Interviewer: What is the target, and where is the site?

Designer: It is a glycosyltransferase family 2 protein from Enterobacteriaceae, possibly just one domain of it. The site covers a beta strand and the helices and loops around it.

Interviewer: The target sequence is: MSETSLVSVYITTRNRPDMLDRALASLTKQTFRNFEVLICNDNSEAKYLSYYTNVIEKYNNSFNGLVYIVNENTMGACYSRNILIHQAKGEFVTGLDDDDYFFRKDLNFLFHLVS

The starting binder, a nanobody, is: QVQLQESGGGLVMTGGSLRLSCAVSGRTDSILAMAWFRQAPGKEREFVSGMNGLSGTTYSADSVKDRFTISRDKTKNTVYLQMNSLKPEDTAVYYCAADARITNRRQTGESDYNYWGQGTQVTVSS

Co-folded model of the target and the binder:
Amino acid sequence: MSETSLVSVYITTRNRPDMLDRALASLTKQTFRNFEVLICNDNSEAKYLSYYTNVIEKYNNSFNGLVYIVNENTMGACYSRNILIHQAKGEFVTGLDDDDYFFRKDLNFLFHLVS
Amino acid sequence: QVQLQESGGGLVMTGGSLRLSCAVSGRTDSILAMAWFRQAPGKEREFVSGMNGLSGTTYSADSVKDRFTISRDKTKNTVYLQMNSLKPEDTAVYYCAADARITNRRQTGESDYNYWGQGTQVTVSS
Repeated sequence: MSETSLVSVYITTRNRPDMLDRALASLTKQTFRNFEVLICNDNSEAKYLSYYTNVIEKYNNSFNGLVYIVNENTMGACYSRNILIHQAKGEFVTGLDDDDYFFRKDLNFLFHLVS
Repeated sequence: QVQLQESGGGLVMTGGSLRLSCAVSGRTDSILAMAWFRQAPGKEREFVSGMNGLSGTTYSADSVKDRFTISRDKTKNTVYLQMNSLKPEDTAVYYCAADARITNRRQTGESDYNYWGQGTQVTVSS
């Protein structure tokens, strides 16, 4: 992957702010740096909202692009992914869905495949 | 949903000052991106000044950056545009805009904002 190609990384999340924190921490460790992060919180329960806000604020300066969207109704991972892809500005788009362990567990292999 | 209502427009002489207000109601989450746009007769609507919802960082179009300041009073749910050293070319309808999506991107395009006020007229006379 060229260092000049922008990559948009989408993440859908619901009721698991700790998993979002882990995913974002992993992205901060990537040697490829020309990417933006797009996050959709699919109407998580109110008890998680402050944790999500704290996670987003924690990574405020960690990425060149960061977008965080909260659905007002639970719409599912597919709907959430589609709204994030619509917001994406990258030449390439890759992602991590809440219910897709292959993408969630190892974002490094995705960056190695894009080149 | 978010509702926006501008006020404070009027007639002012060149070199004068004016403060626009934008009352924000409805969804009052702590993180709203806010901006002012303007539209002069016969021209397209253009970005004036904005405030990032995530960082609170402000930024302005080059033509106004030394003269206009966006600010927010969180206790009143009101966003302001302080306009100093006004010129005739500042004559326009000024619009308040908001976006409930949270981003660290600069948002200078009309398509970056989902909520709009009705506008307030500013006229700068020679």

Designer: Numbering runs sequentially along each chain, without an antibody scheme. Every structure and binding effect we discuss is computed, not measured. Each round mutates the template, meaning the best design so far.

Interviewer: Is Leu54 to Ile, in CDR2, likely to make the binder stickier?

Designer: Yes, likely stickier, and it enters the template. Leucine rests against the target's Asn60, whereas isoleucine nestles among Thr53, Ile56, Glu57 and Tyr68. Its branched shape may suit this partly hydrophobic patch. The binder's Arg27 also gains hydrogen bonds to the target's Asn43 and Glu72, while its Thr103 and Arg105 lose contacts, so the benefit may not be purely local.

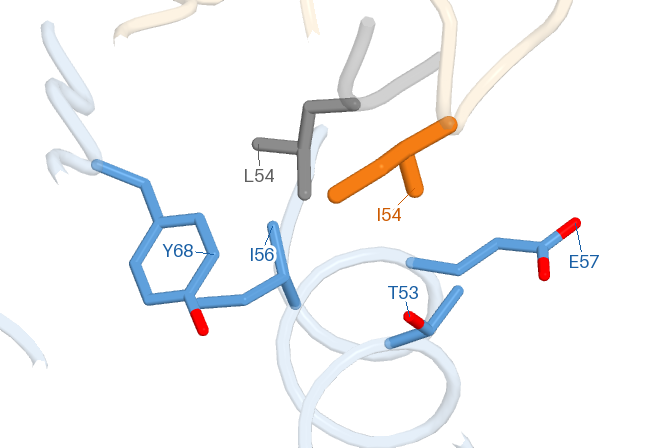
Leu54 to Ile near the target's Thr53, Ile56, Glu57 and Tyr68, with the old binder overlaid on the new pose, the old side chain gray, the new orange and target residues blue. Only one of the repeated predictions is pictured each time, with dashes for its possible hydrogen bonds; the text goes by what most predictions agree on, which may be fewer bonds.

Interviewer: Is Tyr115 to Ser, in CDR3, an improvement or a regression?

Designer: Neither; predicted binding is on par, so tyrosine stays. Serine loses tyrosine's hydrogen bond to the target's Glu72 and finds no lasting replacement, suggesting that bond contributes little.

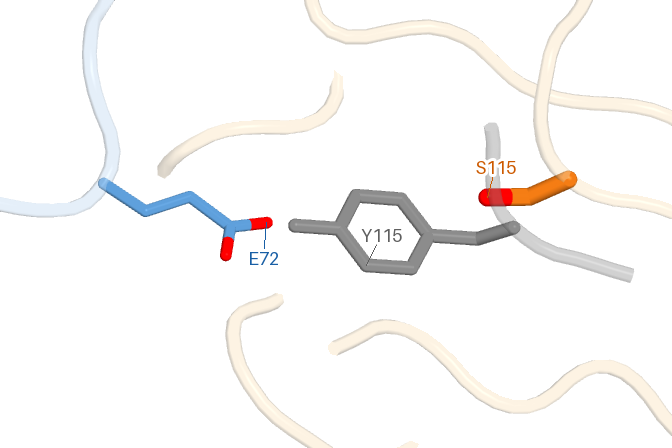
Tyr115 to Ser with the target's Glu72.

Interviewer: Does binding get worse or better with Gly109 to Ala, also in CDR3?

Designer: Better, by prediction, and we keep it. Neither residue holds a contact with the target, and the binder's Asp29 slips off the target's Leu49, so the contacts don't explain the gain. Alanine restricts the backbone more than glycine and might steady the loop.

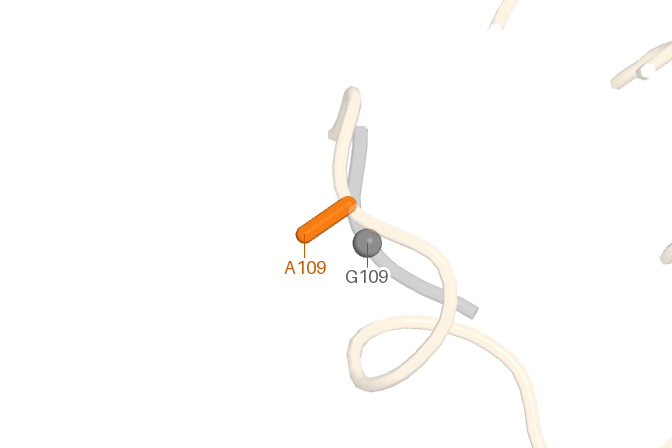
Gly109 to Ala, with no target residue near enough to draw.

Interviewer: Would Arg27 to Tyr, in CDR1, strengthen the grip?

Designer: No, the predicted grip is far weaker, so arginine stays. Arginine lies against the target's Glu72 and hydrogen-bonds to its backbone and to Asn43. The tyrosine variant cannot be placed reliably, but a rigid, neutral ring plausibly cannot imitate a flexible, charged donor.

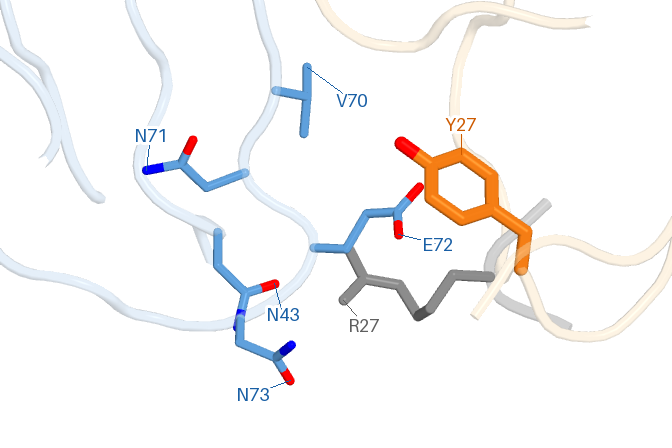
Arg27 to Tyr, overlaid on the earlier design's pose, near the target's Asn43, Val70, Asn71, Glu72 and Asn73.

Interviewer: Is Ala100 to Arg, in CDR3, likely to add stickiness?

Designer: Yes, likely so, and it joins the template. Alanine pairs backbone to backbone with the target's Val70. Arginine preserves that, adds a side-chain hydrogen bond to the same backbone and leans on Glu72, which the binder's Gln1 stops touching. Long reach and positive charge probably suit this acidic spot.

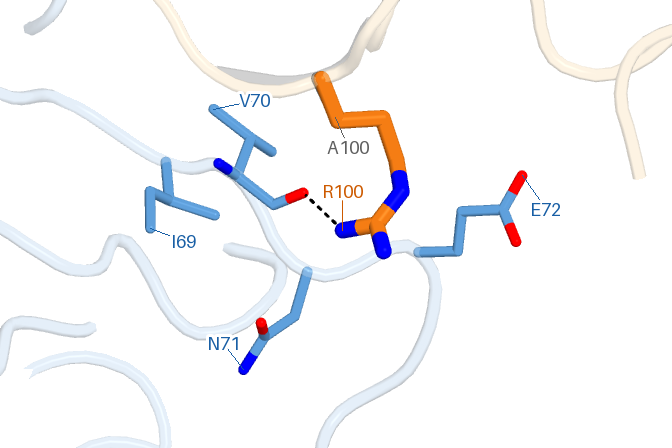
Ala100 to Arg beside the target's Ile69, Val70, Asn71 and Glu72.

Interviewer: Is Ile102 to Val, in the same loop, a step forward or back?

Designer: A predicted step forward, which we carry on. Both residues pack against the target's Tyr68 and pair with its backbone, but the binder's Thr103 now regains a hydrogen bond to the backbone of the target's Leu66. Valine keeps the branching that favors strands, and its smaller size may let the loop settle.

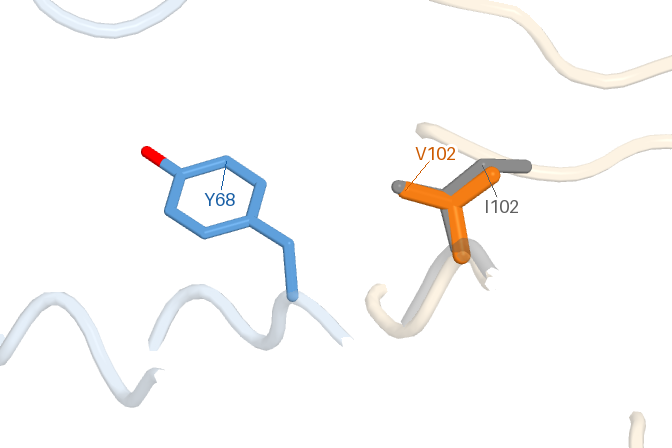
Ile102 to Val against the target's Tyr68.

Interviewer: Is binding worse or better with Leu32 to Thr, in CDR1?

Designer: Much worse, most likely, so leucine remains. It packs against the target's Tyr68, while the shorter, more polar threonine has no stable contact. The binder's Ile54 also leaves Tyr68, and its Arg100 loses backbone pairing with the target's Val70. Despite new packing elsewhere, leucine seems needed to support this region.

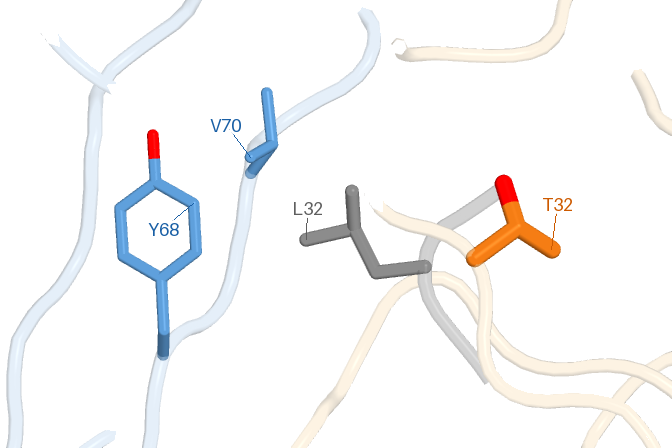
Leu32 to Thr near the target's Tyr68 and Val70.

Interviewer: Would Arg27 to Lys tighten the hold?

Designer: No, modelled binding stays roughly where it is, and so does the template. Lysine keeps the hydrogen bond to the backbone of the target's Glu72 and trades Asn43 for Asn73. A long, positive donor seems to matter more than its exact partner.

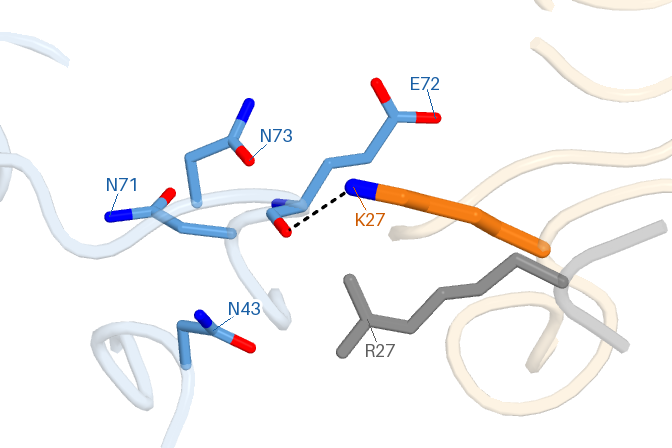
Arg27 to Lys among the target's Asn43, Asn71, Glu72 and Asn73.

Interviewer: Is Asn104 to Tyr, in CDR3, likely to make it stickier?

Designer: No, likely far less sticky, so we keep asparagine. It hydrogen-bonds to the target's backbone at Asn60, Phe63 and Leu66, and its own backbone pairs with Leu66. Tyrosine touches Ile56 and bonds to Glu57 but forfeits that network. The ring is probably too bulky for a niche that suits a compact amide.

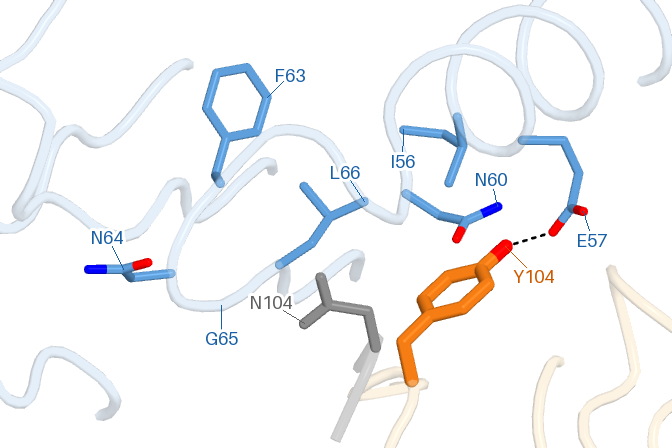
Asn104 to Tyr with the target's Ile56, Glu57, Asn60 and Phe63 through Leu66.

Interviewer: Is Arg105 to Gln, next door, an improvement or a regression?

Designer: Neither, in the predictions, and arginine stays. Both hydrogen-bond to the backbone of the target's Asn64, so a neutral donor appears sufficient.

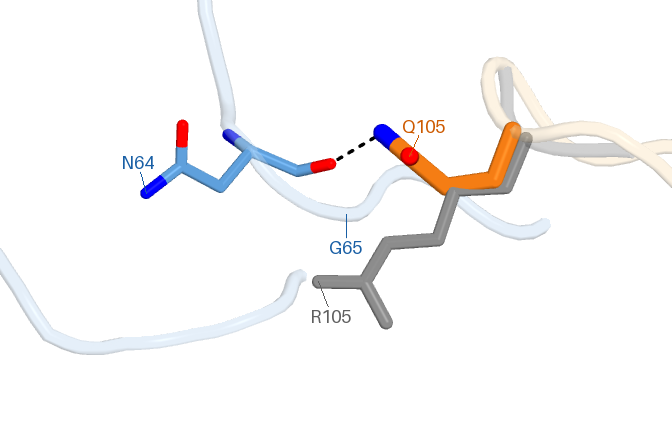
Arg105 to Gln beside the target's Asn64 and Gly65.

Interviewer: Does Ile31 to Val, in CDR1, make binding worse or better?

Designer: Better, most likely, and it enters the template. Neither residue keeps hold of the target, so the effect looks indirect. The binder's Ser30 now touches and hydrogen-bonds to the target's Glu72, and its Leu32 reaches Val70, although its Thr103 loses the Leu66 bond again. The smaller side chain may help CDR1 sit closer.

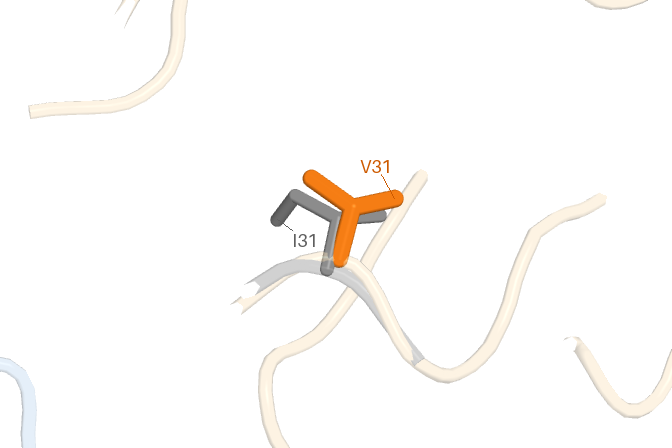
Ile31 to Val, with no target residue within drawing range.

Interviewer: Would Leu32 to Phe strengthen the grip?

Designer: No, it is predicted to weaken it greatly, so leucine stays. Phenylalanine loses leucine's packing on the target's Tyr68 and Val70. The binder's Ser30 and Ile54 lose contacts too, and a new salt bridge from its Arg100 to the target's Glu72 apparently cannot compensate. Taken with threonine, this suggests that size and shape matter beyond hydrophobicity.

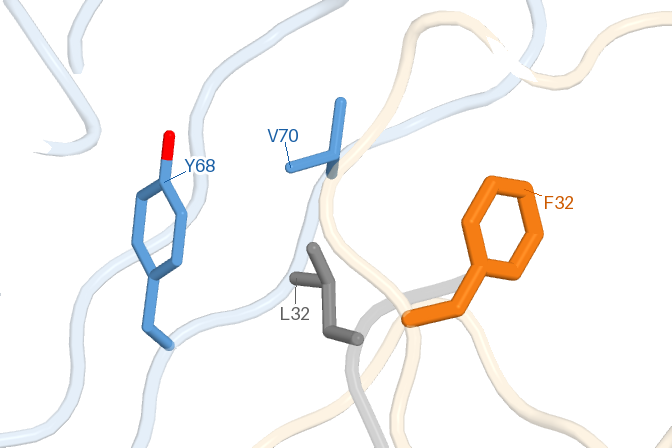
Leu32 to Phe near the target's Tyr68 and Val70.

Interviewer: Is Arg27 to Ser likely to make the binder stickier?

Designer: No, likely much less sticky, and the template stands. Serine keeps none of arginine's contacts with the target's Asn43 and Glu72, probably because it is too short. The binder's Ser30 also lets go of Glu72, and its Leu32 leaves Tyr68. Arg100 gains the same salt bridge, again without rescuing the design.

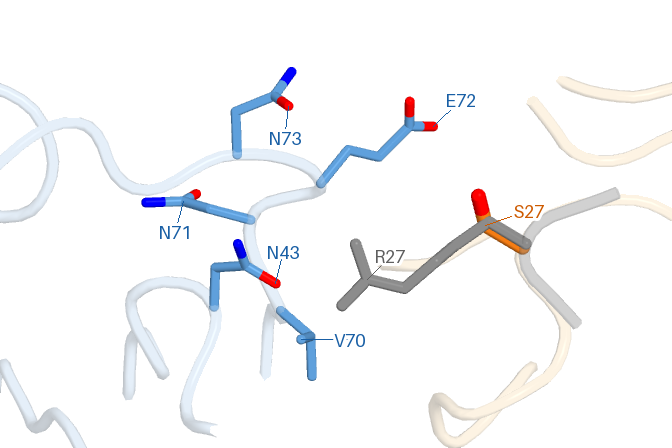
Arg27 to Ser near the target's Asn43, Val70, Asn71, Glu72 and Asn73.

Interviewer: Is Asn104 to Thr an improvement or a regression?

Designer: A large predicted regression, so asparagine remains. No trustworthy pose emerges, leaving the new contacts unknown. Threonine is polar too, but it branches near the backbone and lacks the amide, so it may be unable to reproduce the bonds to the target's Asn60, Phe63 and Leu66.

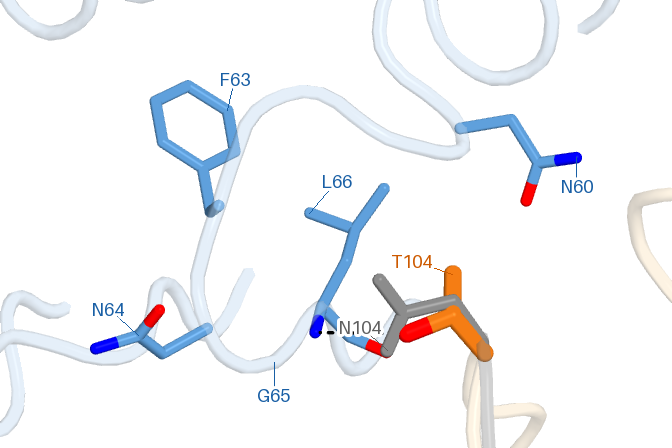
Asn104 to Thr with the target's Asn60 and Phe63 through Leu66.

Interviewer: Does binding get worse or better with Asn104 to Ser?

Designer: Worse, most likely, though less severely than with tyrosine or threonine, and we keep asparagine. Serine preserves the hydrogen bonds to the target's Leu66 but loses those to Asn60 and Phe63, along with packing on Gly65. It seems to fit the niche without spanning it.

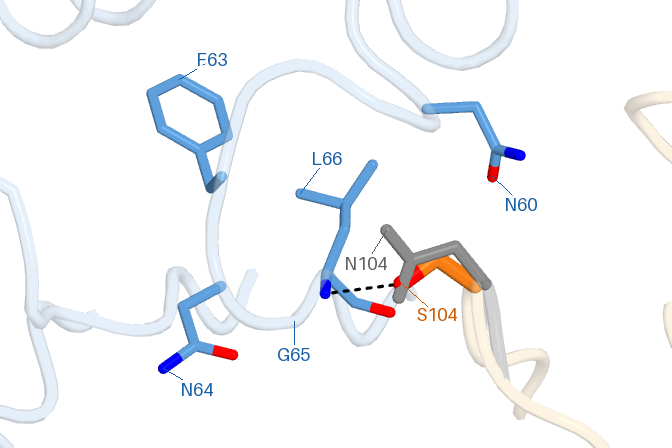
Asn104 to Ser with the target's Asn60 and Phe63 through Leu66.

Interviewer: Which design comes out best overall?

Designer: The one carrying Ile31 to Val, Leu54 to Ile, Ala100 to Arg, Ile102 to Val and Gly109 to Ala. It is predicted to bind far better than the start, with a confidently modelled interface.

Its sequence is: QVQLQESGGGLVMTGGSLRLSCAVSGRTDSVLAMAWFRQAPGKEREFVSGMNGISGTTYSADSVKDRFTISRDKTKNTVYLQMNSLKPEDTAVYYCAADRRVTNRRQTAESDYNYWGQGTQVTVSS

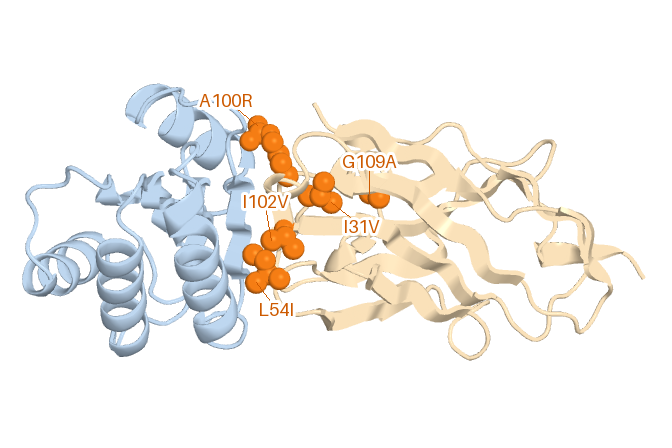
The whole final complex, with the target pale blue, the binder pale orange and side chains that differ from the start as orange spheres.

Interviewer: So what does this target want from a binder?

Designer: The predictions favor a CDR3 whose backbone pairs with the target's Leu66, Tyr68 and Val70. On the binder, that goes with arginine at 100, compact valine at 102 and especially asparagine at 104, whose amide reaches the target's backbone. Around the target's Tyr68, they favor aliphatic packing from the binder's Leu32 and Ile54. Near the target's Glu72, binder position 27 wants a long, positive donor, either arginine or lysine.

Away from direct contact, the binder's Val31 and Ala109 are preferred, while positions 105 and 115 tolerate the mutations tried. The predictions argue against tyrosine or serine at 27, threonine or phenylalanine at 32, and tyrosine, threonine or serine at 104, even when the mutation brings new contacts elsewhere.